A lone phenylalanine stands out on this face of the target, the bacterial ribonuclease VapC. It is the only aromatic residue in a site that mixes aliphatic side chains and glycines with polar and charged groups, including several arginines.

Target sequence: MGDRGTQASSDRPGWQNGCGSRQRSSEGRTGSRRLIVLDASSAVELLGGSPAAVGVATIIESERGTVPAHFDAEVYAAFRRRFRQGLVDRDRLEFVARRLPSLPVERVSLTSLLWEAHLLADRLSSSDAFYVALARLHDCELVTSDGRLARDAFDLAHIRLITAPETSL

Starting minibinder, 73 residues: MKHFSPTYYLWKGEKEFDEYEKIFKRLLEKYGDLPKKEFKKIFLKEVKKELGSNLPRAIFFFLILYGFYINRR

Backbone model:
């Protein structure tokens, strides 16, 4: 699928991934089609149906998602743990197994990210470093519901922290 | 004993997401150039016709599908 180019402007298949070429005319300014990195915690909110799920869905509705390739293993492992703890039922676990592959995010190889992640290794866990590395390489936001990652990476990448709605006092 | 949040139950029909996606992609080929508001109306109408009524679920799935397939221009 190497269609960069005409970015849909003439054909409008709409699904070309065509970030490669320059846009022209009013096909949306660079800011209006922003890429974001989605971490595993955000996907767990979405697929698990937590109170934050609609917030994540709204972001996915308006922005393009990309993830490092270990994302799928991390999301599934999180749901296995929640299943063993009784926090999700078997139907939800099977749903995740069926639907996670259908989540249309761009998956980026870990080898292409490794040097950037290495530069972050004194500040971040190895796993988190790949998410932050991906966000830095694309100069885009990292969407996470993990407050520790947000605090640990606040000066390393642009962080968008998703929280569940809370009843204020 | 805790109950799951209301949003947990939006995914209760997991096989149905495949059916929502099939409808979405079919409609996208024909109506993908319409403004979001008009496309959403068509999507919700067709989903109700083919899969039955569950408006909160249909709106939730629309957000996900629109974000991945249309709003990337």
């Amino acid at each position: 699928m190497g269609d960069r180019g005409t970015q849909a402007s003439s054909d409008r298949p709409g699904w070309q991934n065509g970030c490669g070429s320059r846009q022209r005319s009013s096909e949306g300014r660079t800011g209006s089609r922003r890429l974001i990195v989605l971490d595993a915690s955000s996907a767990v909110e979405l697929l698990g149906g937590s109170p934050a799920a609609v917030g994540v869905a709204t972001i996915i509705e308006s922005e393009r998602g990309t993830v490092p390739a270990h994302f799928d293993a991390e999301v599934y492992a999180a749901f296995r743990r929640r299943f063993r703890q009784g926090l999700v039922d078997r139907d939800r676990l099977e749903f995740v197994a069926r639907r996670l592959p259908s989540l249309p995010v761009e998956r980026v190889s870990l080898t292409s990210l490794l040097w950037e992640a290495h530069l972050l290794a004194d500040r971040l866990s190895s796993s988190d470093a790949f998410y932050v590395a991906l966000a830095r390489l694309h100069d885009c936001e990292l969407v996470t519901s993990d407050g520790r990652l947000a605090r640990d990476a606040f000066d390393l990448a642009h962080i968008r922290l998703i929280t569940a709605p809370e009843t204020s006092l | 004993m805790k109950h799951f949040s209301p949003t947990y139950y939006l995914w209760k029909g997991e096989k149905e997401f495949d059916e929502y996606e099939k409808i979405f992609k079919r409609l996208l080929e024909k109506y993908g150039d319409l403004p979001k508001k008009e496309f959403k109306k068509i999507f919700l109408k067709e989903v109700k016709k083919e899969l039955g009524s569950n408006l909160p679920r249909a709106i939730f799935f629309f957000l996900i599908l629109y974000g991945f397939y249309i709003n990337r221009r």

Every structure and every effect on binding here is computed rather than measured. Each round edits the best design so far, initially the starting binder, which the model cannot place reliably on VapC.

Round 1 introduces F17E+N71T, which is predicted to lower binding. Helix 1 of the binder trades an aromatic ring for an acid, and a loop near the C terminus trades an amide for a hydroxyl. Neither version docks convincingly, so contacts cannot explain the drop, and neither edit can be blamed alone. Both are discarded.

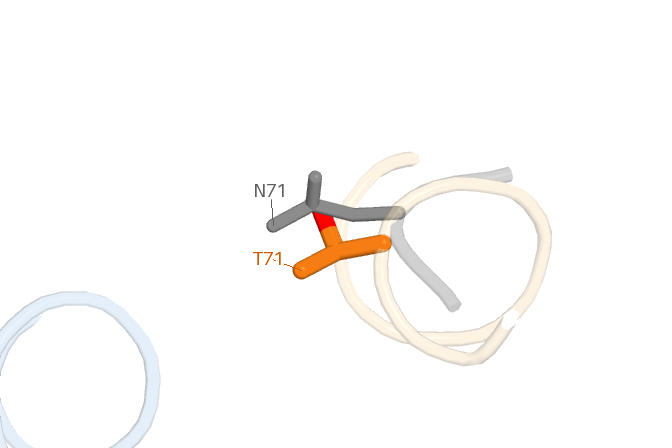
N71T, with the old binder laid onto the new pose, the old side chain gray and the new one orange; target residues, blue in close-ups, are too distant to be drawn here. Dashes in these pictures mark polar contacts in a single prediction; the text counts only contacts that most of the models share.

In round 2, L63I is expected to preserve binding. This helix 3 side chain keeps its size and hydrophobicity but branches closer to the backbone. The isoleucine is modelled against target A57 and E61, whereas the leucine has no dependable placement. That brings no clear gain, so L63 stays.

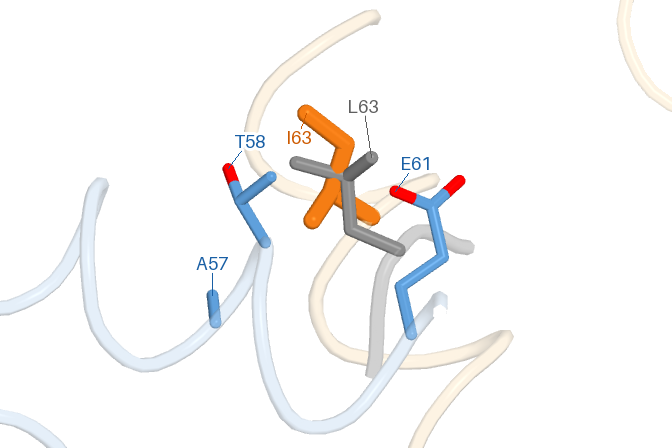
L63I beside target A57, T58 and E61.

Round 3 tries T7S+Y69N, and predicted affinity is maintained. The binder's N-terminal loop loses a methyl group, while helix 3 swaps a large ring for a small amide. The binding mode is uncertain before and after, and neither edit is kept.

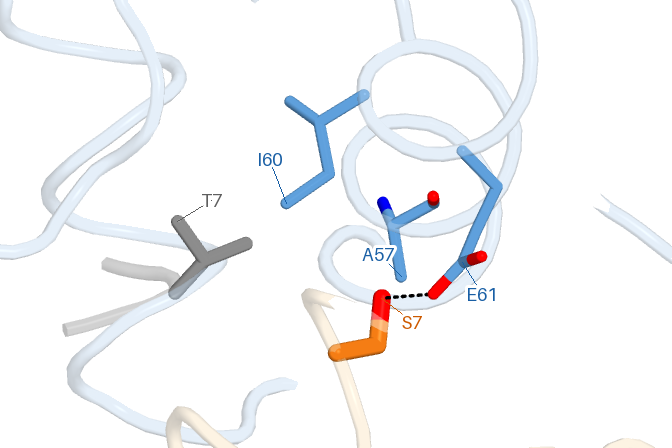
T7S with target A57, I60 and E61, the old binder laid onto the new pose.

The round 4 variant, F17R+F60M, is computed to be a worse binder than the best design so far. Helix 1 gains a positive charge and helix 3 a flexible thioether, each at the cost of a phenyl ring. Losing aromatic surface may hurt, which would also fit round 1, but both rounds pair their edits and neither offers trustworthy contacts. Both phenylalanines stay.

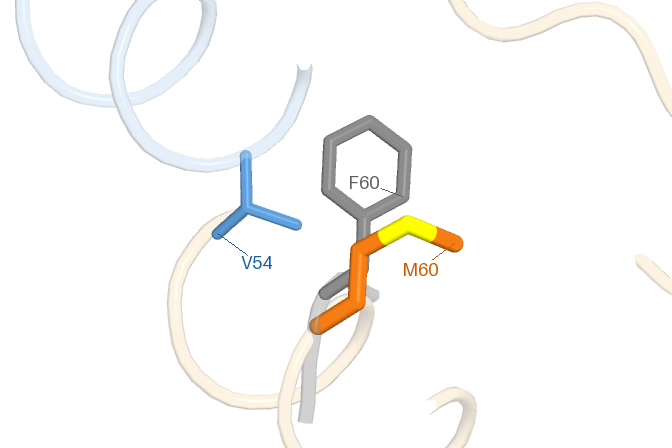
F60M with target V54, the old binder superimposed on the new pose.

In round 5, T7E+I64F+N71K appears to leave the modelled binder no better or worse at binding. The loops pick up an acid and a base, and helix 3 gains a ring. With the docking still unresolved, there is no telling whether the edits are individually neutral or cancel out. The set is dropped.

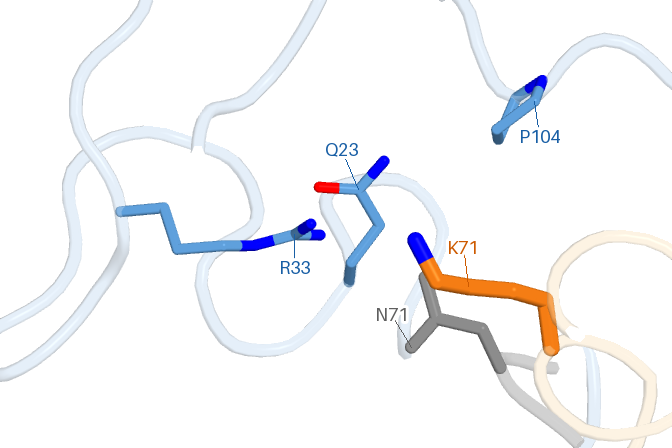
N71K with target Q23, R33 and P104, the old binder laid onto the new pose.

Introducing G67K in round 6 is predicted to leave binding intact. Lysine generally suits a helix better than glycine does, but adding it to helix 3 yields no settled interface. G67 remains.

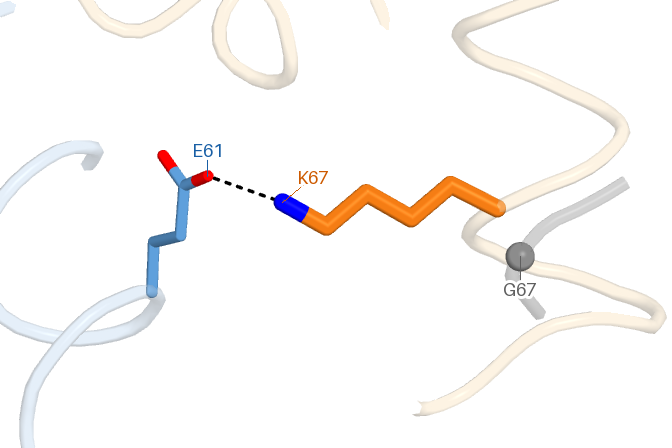
G67K with target E61, the old binder overlaid on the new pose.

Built into the best design so far in round 7, E21D preserves computed binding. It shortens a helix 1 acid by one methylene while keeping the charge. Neither acid can be assigned a partner with confidence, and the edit is not adopted.

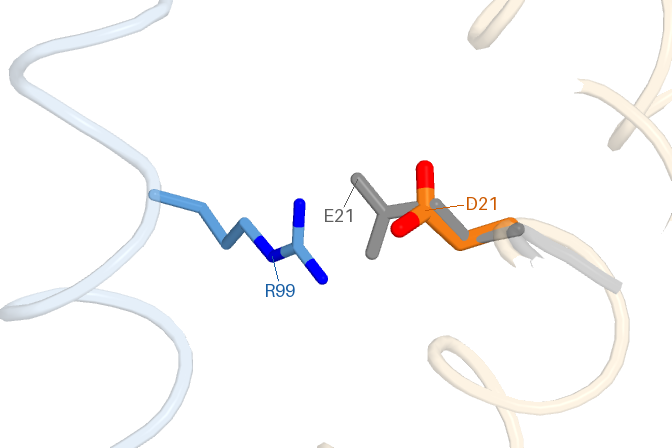
E21D with target R99, the old binder laid onto the new pose.

Round 8 brings L63Y, and expected affinity holds steady. A bulkier ring with a polar tip replaces the helix 3 leucine, yet the binder's position on VapC remains unclear. The starting sequence carries on.

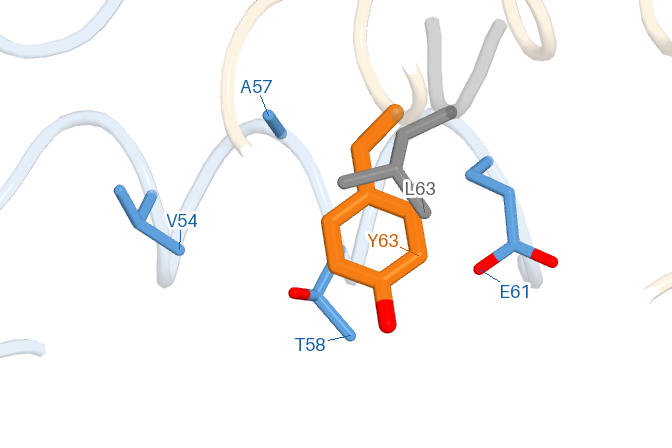
L63Y among target V54, A57, T58 and E61.

The Y66R variant of round 9 is predicted to be a worse binder than the best design so far. A flexible cation replaces an aromatic side chain on helix 3. The ring may provide useful packing, but there are no reliable contacts to confirm it. Y66 is retained.

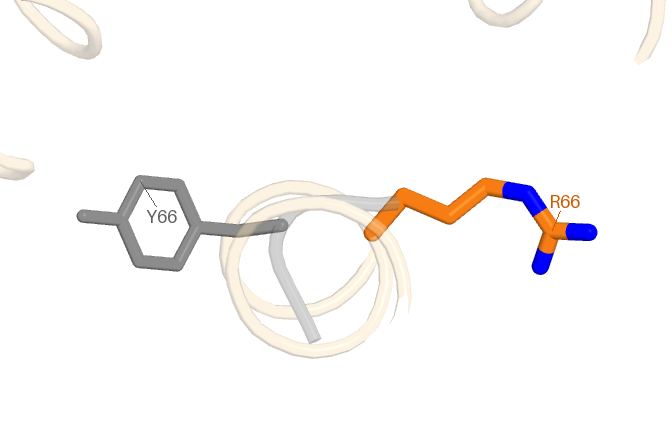
Y66R, the old binder laid onto the new pose, with no target residue near enough to draw.

In round 10, I64F appears in the model to leave the binder better at binding VapC. A previously uncertain placement becomes defined, with the new helix 3 ring resting on target L46 and L47. These leucines offer a hydrophobic surface, which phenylalanine plausibly reaches more easily than the β-branched isoleucine does. The same edit brings no gain in round 5, suggesting that its companions there offset it. I64F is carried forward.

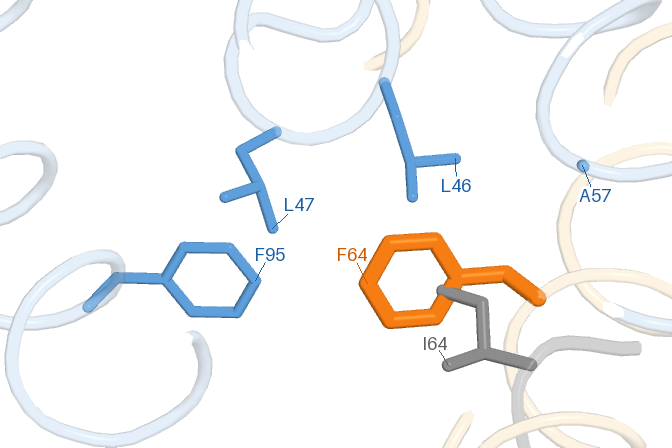
I64F with target L46, L47, A57 and F95.

Introducing F64L in round 11 is expected to leave binding intact. Leucine keeps the contact with target L46 but lets go of L47, and the binder shifts. Binder D18 gains a salt bridge to target R99, while binder L63 and F68 part from target T58 and R99, respectively. Position 64 therefore seems not to require a ring. Leucine and phenylalanine both lack β-branching, which may suit this helix, although the new salt bridge could also be compensating for lost packing. F64 stays.

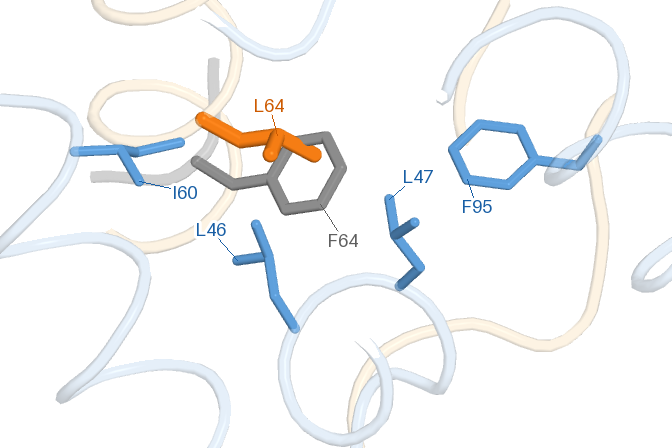
F64L with target L46, L47, I60 and F95.

Round 12 puts L63Y into the design carrying F64, where it preserves predicted binding. Tyrosine lies against the same target residues as leucine: A57, T58 and E61. The binder moves, and its E14 gains a salt bridge to target R98, without a net benefit. This stretch of target helix seems tolerant of side-chain shape, consistent with rounds 2 and 8. L63 is kept.

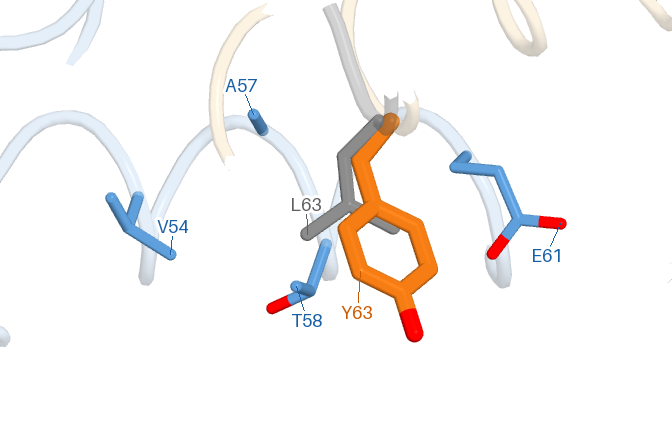
L63Y alongside target V54, A57, T58 and E61.

Round 13 tries E14P, and computed affinity improves. The glutamate, near the start of helix 1, contacts target D91 and F95 and forms a salt bridge with R92. Proline gives up that bridge and nestles against D91, R92 and F95. As the binder resettles, its L10 reaches target V54, its W11 meets target L47, and its D18 pairs with target R99, which binder F68 leaves.

Proline is often comfortable in a helix's first turn, and here it may stiffen the exit from the loop. It also offers target F95 a nonpolar ring and removes a negative charge beside target D91. Any of these effects, or the new contacts elsewhere, could outweigh the lost bridge. E14P is carried forward.

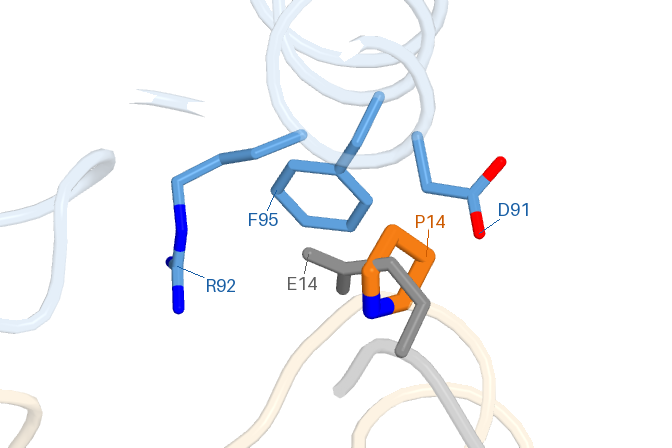
E14P with target D91, R92 and F95.

The round 14 variant, Y8N+F68M, is modelled as a better binder than the best design so far. In the binder's loop, Y8 leans on target P51, which N8 only grazes. On helix 3, F68 contacts target I60, S102, L103 and P104, whereas M68 retains just S102. Both positions lose contact, so the contacts do not explain the gain. Slimmer side chains might let the rest of the interface seat better, but neither edit is tested alone. Both are kept.

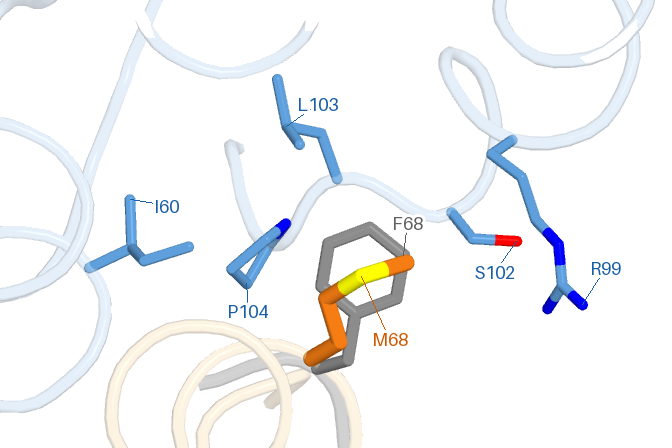
F68M with target I60, R99, S102, L103 and P104.

In round 15, Y9S+L10P+W11F appears to leave the binder with stronger predicted binding. All three edits lie in the loop before helix 1. Y9 only brushes target G48, G49, S50 and L87, while S9 makes a hydrogen bond to the G49 backbone. L10 has its own backbone hydrogen bond with G49 and touches target A53 and V54. P10, which has no amide hydrogen, lacks that bond and sits against G49, S50 and V54.

Replacing W11 costs a hydrogen bond to the target L46 backbone and the contact with L47. F11 still lies against target G49, R92 and F95, and its backbone still bonds to R92. Elsewhere, binder F17 gains contact with target R99, and binder P14 loses touch with target R92. A smaller, stiffer loop may fit better where the target's glycines expose its backbone, though the credit belongs to the set. All three edits are kept.

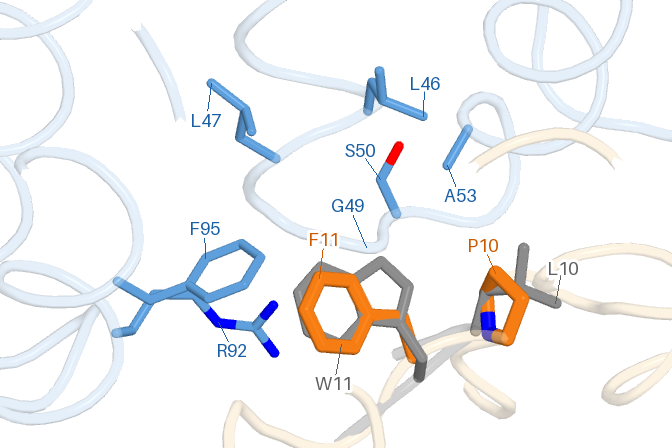
W11F and L10P with target L46, L47, G49, S50, A53, R92 and F95.

The best design overall carries Y8N+Y9S+L10P+W11F+E14P+I64F+F68M. It has a confidently modelled interface and is predicted to bind far better than the start.

Final sequence: MKHFSPTNSPFKGPKEFDEYEKIFKRLLEKYGDLPKKEFKKIFLKEVKKELGSNLPRAIFFFLFLYGMYINRR

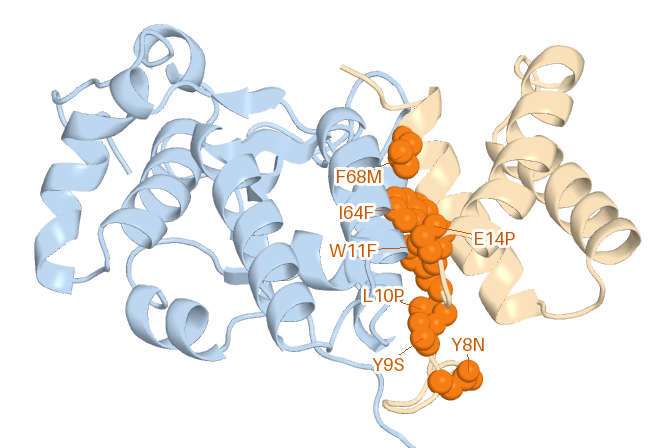
The whole final complex, with the target pale blue, the binder pale orange and the side chains that differ from the start as orange spheres.

Against this face of VapC, the predictions favor a hydrophobic helix paired with a compact loop. On binder helix 3, F60 covers target L46, A53, V54 and A57, and F64 ends up against L46 and I60. Phenylalanine and leucine serve about equally at 64, while position 63 tolerates leucine, isoleucine or tyrosine. Methionine at 68, favored together with asparagine at 8, finishes beside target R99 and S102.

Around the loop, the favored combination is a small hydrogen-bonding side chain at 9 for the target G49 backbone, prolines at 10 and 14, and an aromatic ring at 11 against target F95. The binder backbone at 11 and 12 bonds to target R92. Complementary charges complete the modelled interface, with binder D18 and E21 pairing with target R99 and binder K36 with target E61, though their individual worth is not established.

The predictions argue against isoleucine at 64, glutamate at 14 and arginine at 66. More tentatively, because those edits come in pairs, they discourage a charge in place of binder F17, whose ring ends up against target F95 and R99. They also give no reason to add bulk simply to touch more of the target, since smaller side chains feature in both of the combinations that improve predicted binding.